# Mutating an antibody Fv against a four-helix bundle protein

The Fv covers a helical surface of a four-helix bundle protein from a Pseudomonadota bacterium, where aromatic and aliphatic side chains lie among charged ones. Every structure and binding effect here is computed, and however believable, none is measured.

Target sequence: MSSENKIEYYFLRASAERFAADLRHFAQDVHSFSDEQLLGIVSYCDHIRDNMANVKKELERRVGKNI

Starting Fv: VH: QVQLPESGPRLVKPSETLSLTCSVSGESIKTSNQFWTWIRQHPGKGLEWIGNIFFTGFAFYSPSLKTRLTISIDTSKNQFYLRLNSATAADTAVYYCARDLNNENVKVLSLAGLAVWGQGTTVTVSS VL: DIVMTQSPLSLPVTPGEPASISCRSSQSLVASDDIIFLDWYLQKPGQSPQLLIYLNMFRASGVPDRFSGSGSGTYFTLKISRVEAEDVGVYYCMQSKTYPLTFGQGTKVEIK

Predicted starting complex, target first:
């Protein structure tokens, strides 16, 4: 893996760790959220899930570039 | 080229609601990977994180303010908002809005770092 | 909450010489592997804060290479290799590993 791809992969991992941290904080307090907050959280999670194909495609592009 | 001017009343009476607007220019708030943040700075003191919001309406709040705090967003106006109920003199501060750093290579996820800040607006809570 | 403690709180400097600011966290800022959620900000007199360093070691766009970040775990350092007059202001570290996001109390850098 090239040096450029290693840095881009580092940033991808950092973004993934941020997302995981957001979900952990949500899960700890789920019972305290209002209905509006729960809808916002569901929409956030759905947005990330629906876009995971784009994340995967970008990773495949970077790996194929280096082969 | 991205700017985040804050606006709202400069003087708020005790027990009333502190309401601020951050107007975003130079980019669309519908950016899928960014949290939009409110921060304040009390007179002569350091920076305090208030909360943030994602364009879907998902928000995190400072625990010390959570019971009085609402952060909301209107993507059609390209604005996000701060409401702090039951204001007291302790809420006197300069209020900033800020935006996370983009992950330009992977646009589905937010990265770290408050890369863009507004100019700040001073709010005084006084009789 | 993660408490961020900066040292020193006041740092008089002479232009052309190095300067160093430390930041200590009450809990590790290392996420899985080698990812460190620590930022540095500068607030120049009369201005909004500006991002200097993110993820402990990356300079924000337009930040001169005389600024560098280092450290791991619970101890972090911002270094200025050769201080310039425009570097005066208050420096803040901030952690973004755990909500709520928390800042250090600030280090005021001023010309001696």
């Amino acid at each position: 893996m090239s040096s450029e791809n290693k840095i881009e992969y580092y940033f991808l991992r950092a973004s993934a760790e941020r997302f995981a941290a957001d979900l952990r904080h949500f899960a700890q307090d789920v019972h305290s959220f209002s209905d509006e907050q729960l809808l916002g959280i569901v929409s956030y999670c759905d947005h990330i899930r629906d876009n995971m194909a784009n994340v995967k495609k970008e990773l495949e592009r970077r790996v194929g570039k280096n082969i | 080229q991205v700017q985040l001017p804050e606006s709202g009343p400069r003087l708020v009476k005790p027990s009333e609601t502190l309401s601020l607007t951050c107007s975003v220019s130079g980019e669309s708030i519908k950016t899928s990977n960014q949290f939009w943040t409110w921060i304040r700075q009390h007179p002569g003191k350091g920076l305090e994180w208030i909360g943030n919001i994602f364009f879907t309406g998902f928000a995190f709040y400072s625990p010390s303010l959570k019971t009085r705090l609402t952060i909301s967003i209107d993507t059609s106006k390209n604005q996000f908002y701060l409401r702090l109920n039951s204001a007291t003199a302790a809420d006197t501060a300069v209020y900033y809005c800020a935006r996370d750093l983009n992950n330009e290579n992977v646009k589905v996820l937010s990265l770290a770092g408050l890369a863009v800040w507004g100019q700040g607006t001073t709010v005084t809570v006084s009789s | 909450d993660i408490v961020m403690t900066q040292s020193p709180l006041s740092l008089p400097v002479t232009p052309g010489e190095p300067a160093s600011i430390s930041c200590r966290s009450s809990q590790s800022l290392v996420a899985s592997d080698d990812i460190i959620f620590l930022d540095w900000y500068l607030q120049k007199p009369g201005q909004s804060p500006q991002l200097l360093i993110y993820l402990n070691m990356f300079r924000a766009s337009g930040v001169p290479d005389r600024f560098s970040g280092s450290g791991s775990g619970t101890y972090f350092t911002l270094k200025i290799s050769r201080v310039e007059a425009e570097d005066v202001g208050v420096y803040y570290c901030m952690q973004s590993k755990t909500y709520p996001l928390t800042f250090g109390q600030g280090t005021k850098v001023e010309i001696k």

Numbering is sequential along each chain. Binder residues are marked HC (heavy chain) or LC (light chain), and unmarked residues belong to the target. Initially, HC CDR2 covers G40 to H47, HC CDR3 reaches E8, S15 and R18, and the LC lies along Y10 to H25. Each mutant is made from, and compared with, the current lead.

## HC D to E at position 100, HC L to N at 111, LC F to Y at 58

The calculation strongly disfavors this mutant. In the starting Fv, HC D100 and HC L111 in CDR3 both bond to R18, while HC L111 and LC F58 lie against F11. Added polarity may suit that ring poorly, but the mutant's placement is too uncertain to assign contacts.

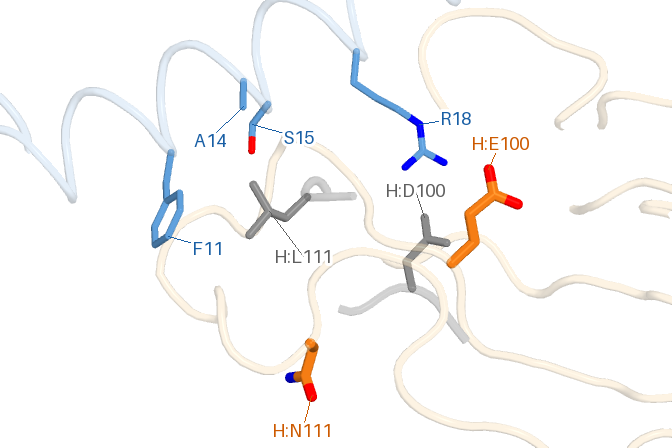
HC D to E at 100 and L to N at 111, overlaid on the earlier pose near F11 and R18, with old side chains gray, new ones orange and target residues blue. Here and below, any dashes link polar atoms that lie close in one sampled model; the discussion ignores those that don't recur across predictions.

## LC A to P at position 31, LC F to L at 58

This pair ranks worse. In CDR1, proline only grazes E17, where alanine sat snugly. In CDR2, leucine keeps Y10 but loses F11, suggesting that a ring spans these neighboring aromatics better.

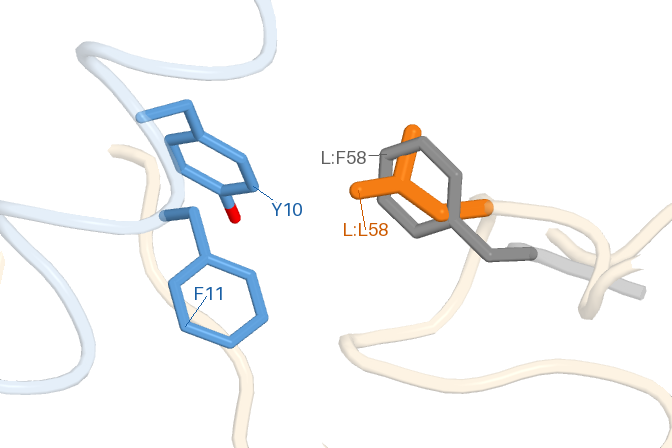
LC F to L at 58, beside Y10 and F11.

## HC T to S at position 56, HC D to S at 100

These mutations are predicted to be tolerated, and the current lead stays. HC S56 keeps S43 and adds a hydrogen bond to the G40 backbone. HC S100 gives up the R18 salt bridge, which is apparently either dispensable or compensated for.

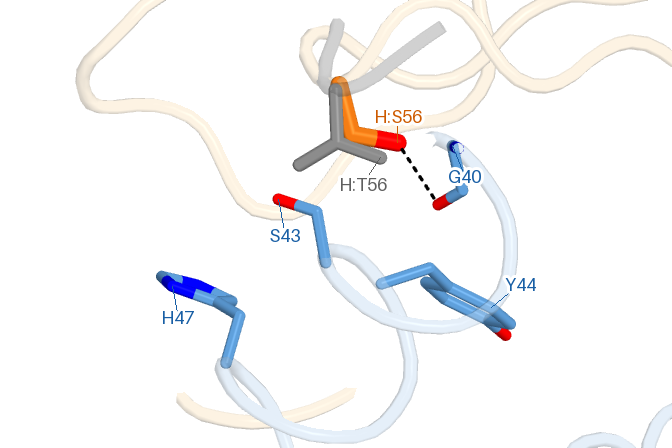
HC T to S at 56, near G40, S43 and Y44.

## HC S to G at position 32, HC L to P at 109

The mutant outperforms in silico and becomes the current lead. In CDR1, glycine turns a glancing contact with H47 into a backbone hydrogen bond. In CDR3, proline touches S15 and I48 less than leucine did, but neighboring HC V108 now engages both. Better backbone geometry may explain the gain, which comes despite HC D100 losing its salt bridge.

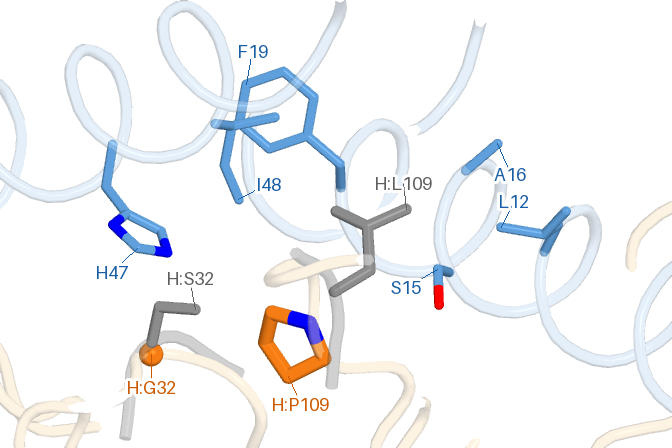
HC L to P at 109 and S to G at 32, with S15, H47 and I48.

## HC G to L at position 32, LC I to P at 35

The calculation disfavors this combination. HC L32 replaces the backbone bond to H47 with side-chain packing. LC P35 trades Y10 for E17, and LC S32 loses its E17 hydrogen bond, perhaps because proline constrains CDR1.

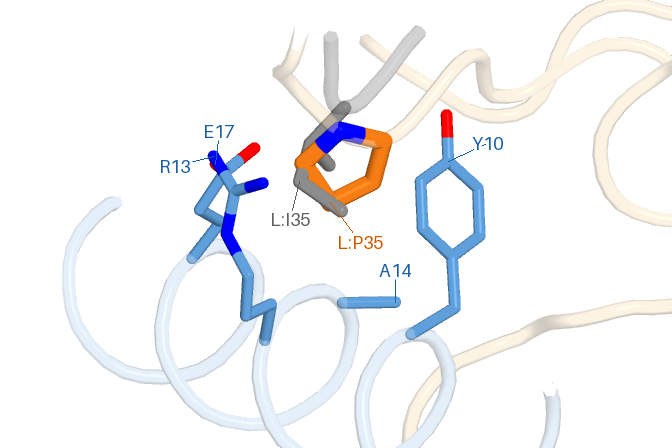
LC I to P at 35, among Y10, R13, A14 and E17.

## HC F to A at position 58, LC S to T at 96, LC K to F at 97

Ranking better, this mutant becomes the current lead. In CDR2, HC F58 reached F26, F33, G40 and I41, whereas alanine rests on I41 and Y44. HC K66 gains a salt bridge with D29, so removing bulk may let this region settle closer. The LC CDR3 mutations change little: threonine keeps a backbone bond to R18, and phenylalanine only brushes it.

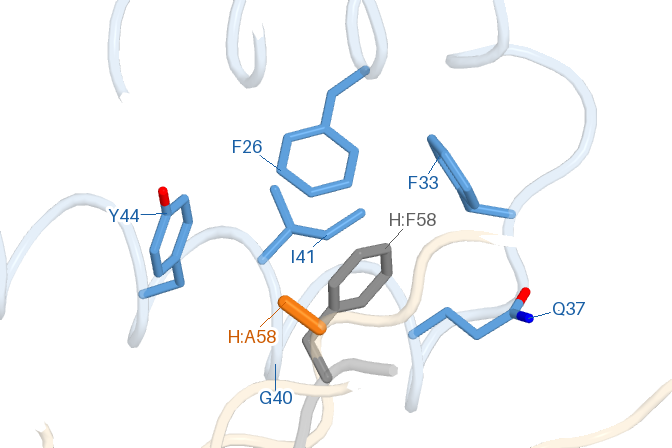
HC F to A at 58, with F26, I41 and Y44.

## HC G to S at position 32, HC A to F at 58, HC A to L at 112

This mutant is predicted to be severely damaging. The restored HC S32 loses the H47 bond, while the restored HC F58 adds F26 and HC L112 reaches R18. Meanwhile, HC F35 leaves R18 and HC F60 leaves F26, so the added bulk may be displacing existing partners.

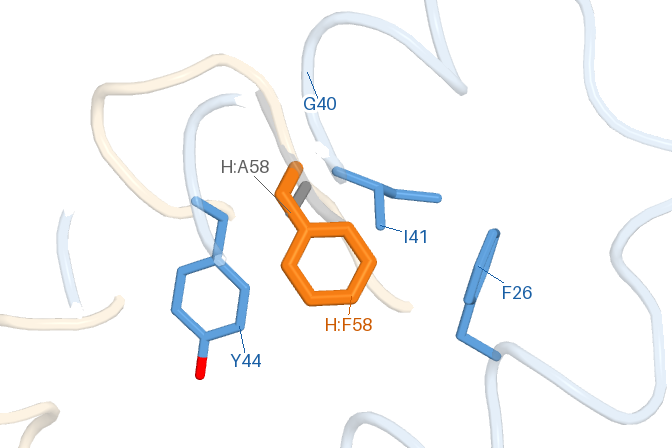
HC A to F at 58, facing F26, I41 and Y44.

## HC N to F at position 103, LC D to Y at 34, LC Y to E at 54

The mutant underperforms in silico. HC F103 meets F11, as asparagine already did. LC Y34 gains Y10 but sacrifices the R13 salt bridge, and framework LC E54 brings a charge near F11. Either shift in charge could be costly.

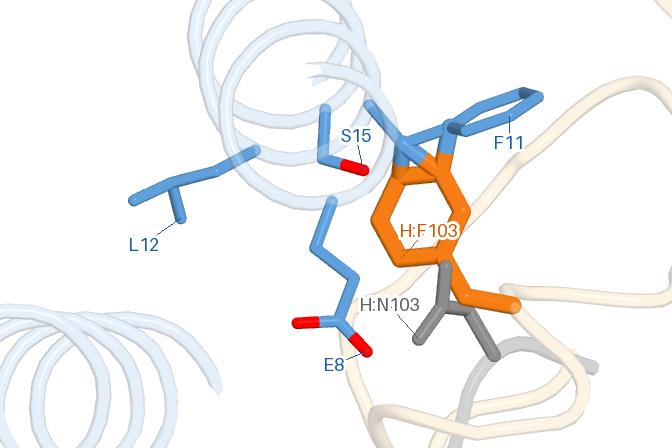
HC N to F at 103, near E8 and F11.

## HC F to P at position 35, HC F to R at 54

These mutations rank far worse. Proline in CDR1 abandons R18 and Y44. Arginine in CDR2 keeps Y44 and pairs with D22, but loses H47 and I48. The salt bridge seemingly cannot repay the loss of both rings.

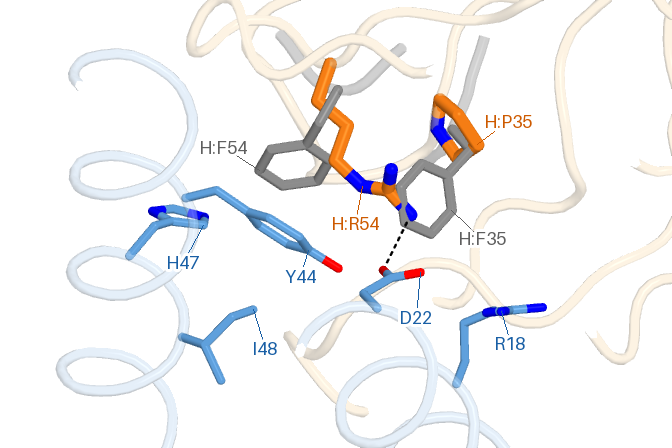
HC F to R at 54 and F to P at 35, around D22, Y44 and H47.

## HC F to M at position 35, HC S to F at 110, LC I to D at 35

Here the mutant underperforms badly in silico. HC M35 keeps only Y44, and HC F110 loses serine's S15 contact and backbone bond to R18. LC D35 forms a salt bridge with R13, but LC D34 loses its own, so that pairing merely moves.

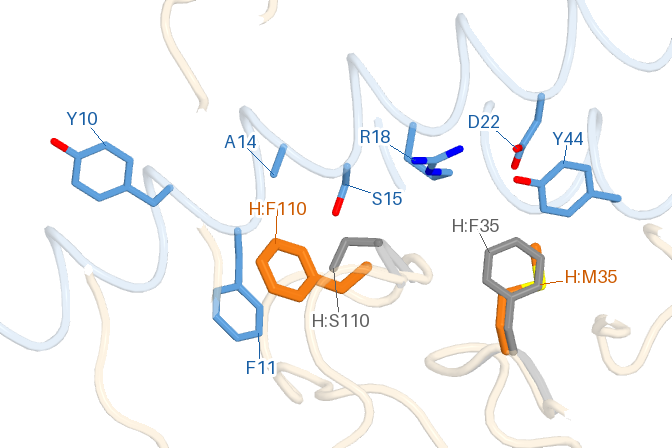
HC S to F at 110 and F to M at 35, with S15, R18 and Y44.

## HC G to V at position 57, HC L to I at 111, LC I to V at 35

The calculation heavily disfavors this set. HC V57 still skims G40, HC I111 keeps R18, and LC V35 adds Y10, so direct contacts explain little. Farther away, LC Y99 stops packing against D22 and H25; the new beta-branched HC residues may distort their loops.

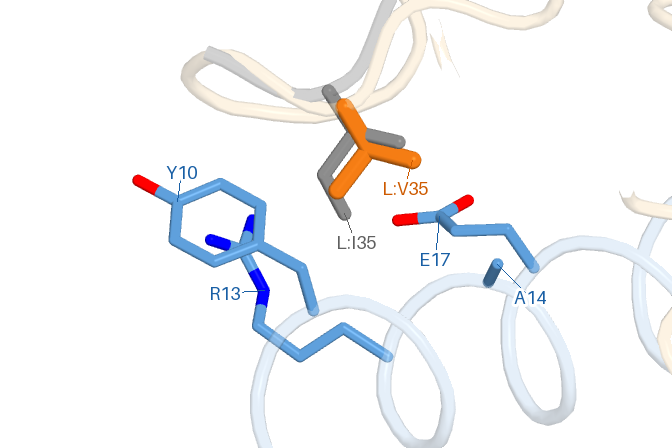
LC I to V at 35, beside Y10, R13 and A14.

## HC K to Q at position 107, HC A to G at 115, LC D to E at 33

The ranking is essentially unchanged, so the current lead remains. In CDR3, HC Q107 hydrogen-bonds to N51 and N54, where lysine hardly touched N51. The other positions make no lasting contact before or after. Exposed hydrogen bonds may gain little over those with water.

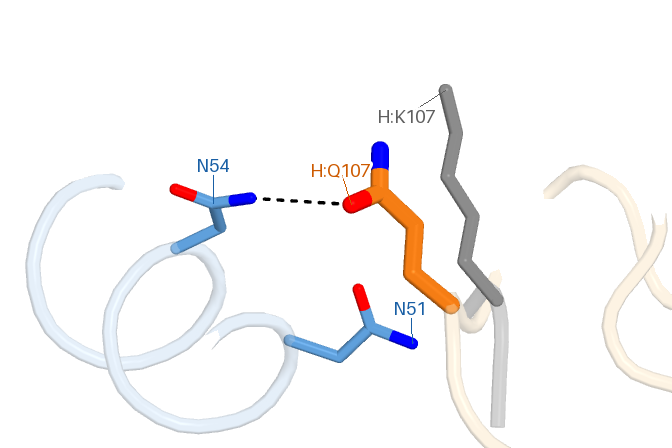
HC K to Q at 107, with N51 and N54.

## HC T to S at position 31, HC F to M at 55, HC F to I at 60

All three together are predicted to be tolerated, though none is carried forward. HC S31 loses a faint H47 contact. In CDR2, methionine keeps H47 and isoleucine keeps D22, H25 and F26, suggesting these positions need hydrophobic surface more than a ring.

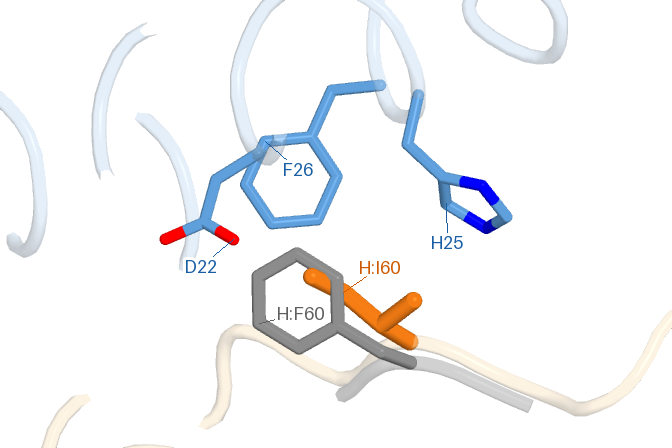
HC F to I at 60, against D22, H25 and F26.

## HC F to L at position 54, HC A to L at 58, HC N to G at 103

This mutant ranks much worse. HC L54 loses H47 and I48, and HC G103 loses F11. HC L58 adds F26 and G40 while HC T56 leaves Y44, again consistent with crowding at HC position 58.

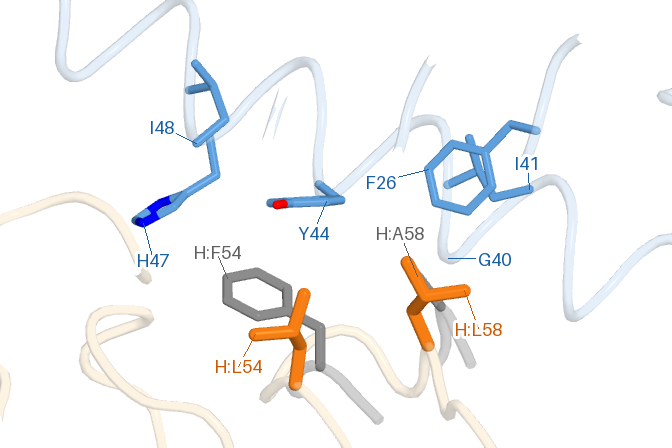
HC A to L at 58 and F to L at 54, around I41, Y44 and H47.

## HC F to W at position 35, HC F to L at 60, HC V to L at 106

The calculation favors this mutant, making it the current lead. Tryptophan keeps Y44 and exchanges R18 for D22, while HC L60 retains D22 and F26. HC L106 keeps E8 but moves from F11 and L12 to V55. HC N33 gains hydrogen bonds to H47 and N51. The larger ring may fill the space beside Y44 better, though no mutation is tested alone.

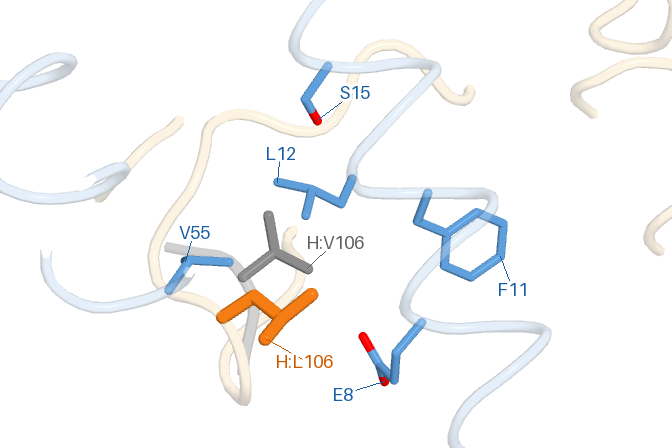
HC V to L at 106, with E8, F11, L12 and V55.

## HC G to N at position 32, LC A to H at 31, LC S to P at 32

This trio is disfavored by the calculation. LC H31 gains a hydrogen bond to E17, but LC P32 loses one. HC N32 drops glycine's slight H47 contact, and HC N33 loses N51, possibly reflecting a less accommodating backbone.

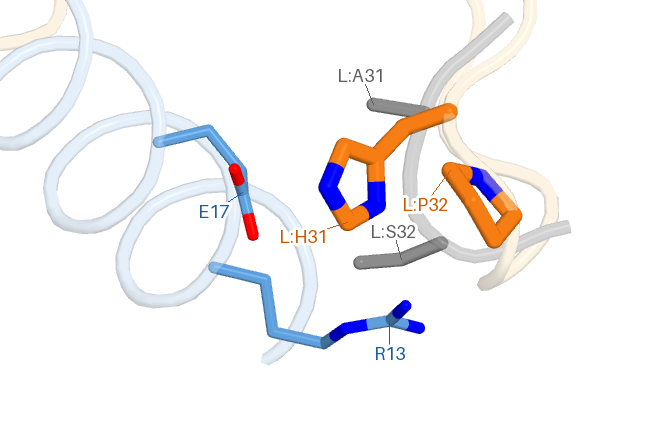
LC S to P at 32 and A to H at 31, near R13 and E17.

## HC A to E at position 58, LC T to Q at 96

A large drop in rank follows. Glutamate leaves Y44 and puts a charge against F26, G40 and I41, a nonpolar patch unlikely to compensate for burying it. Nearby HC T56 loses G40 and Y44, while LC Q96 gives up only a marginal R18 contact.

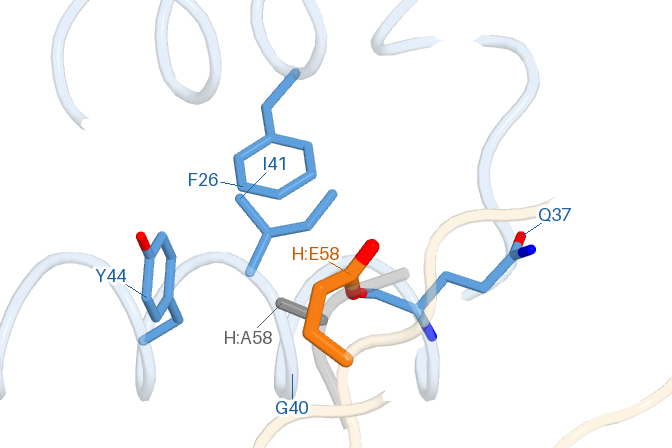
HC A to E at 58, among F26, G40 and I41.

## HC Y to P at position 61, LC Y to K at 54

The pair is predicted to be damaging. HC P61 loses a light touch on Q37 and may strain the end of CDR2. LC K54 still meets F11, but without an aromatic face, and adjacent LC L55 loses A14.

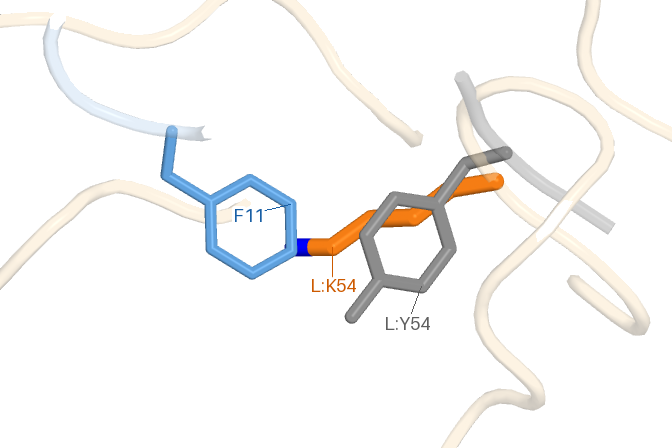
LC Y to K at 54, beside F11.

## What the predictions favor

The best design carries HC G32, W35, A58, L60, L106 and P109, with LC T96 and F97. It ranks far better than the start, and its predicted interface is moderately confident.

Final Fv: VH: QVQLPESGPRLVKPSETLSLTCSVSGESIKTGNQWWTWIRQHPGKGLEWIGNIFFTGAALYSPSLKTRLTISIDTSKNQFYLRLNSATAADTAVYYCARDLNNENLKVPSLAGLAVWGQGTTVTVSS VL: DIVMTQSPLSLPVTPGEPASISCRSSQSLVASDDIIFLDWYLQKPGQSPQLLIYLNMFRASGVPDRFSGSGSGTYFTLKISRVEAEDVGVYYCMQTFTYPLTFGQGTKVEIK

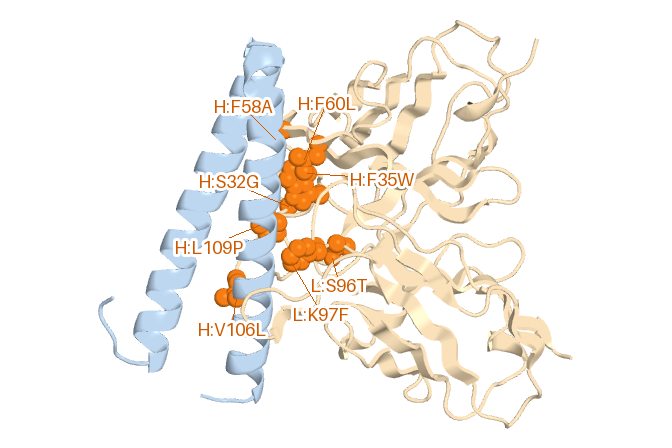
The final complex, with the target pale blue, the binder pale orange and side chains that differ from the start as orange spheres.

Because mutations come in groups, individual preferences remain inferences. The predictions favor covering two aromatic patches. Around Y44 and H47, they prefer rings at HC 35 and 54, a small nonpolar residue at HC 58, and hydrophobic side chains, not necessarily aromatic, at HC 55 and 60. Around Y10, F11 and A14, they prefer rings at LC 54 and 58, with LC I35 and L55 alongside.

Glycine at HC 32 and proline at HC 109 appear to suit the backbone near H47 and S15. Polar partners complete the modelled interface: LC D34 with R13, LC S32 with E17, LC Y99 with D22 and HC K66 with D29.

The calculations argue against bulk or charge at HC 58, charges beside F11, prolines in LC CDR1, and trading aromatic packing for a salt bridge.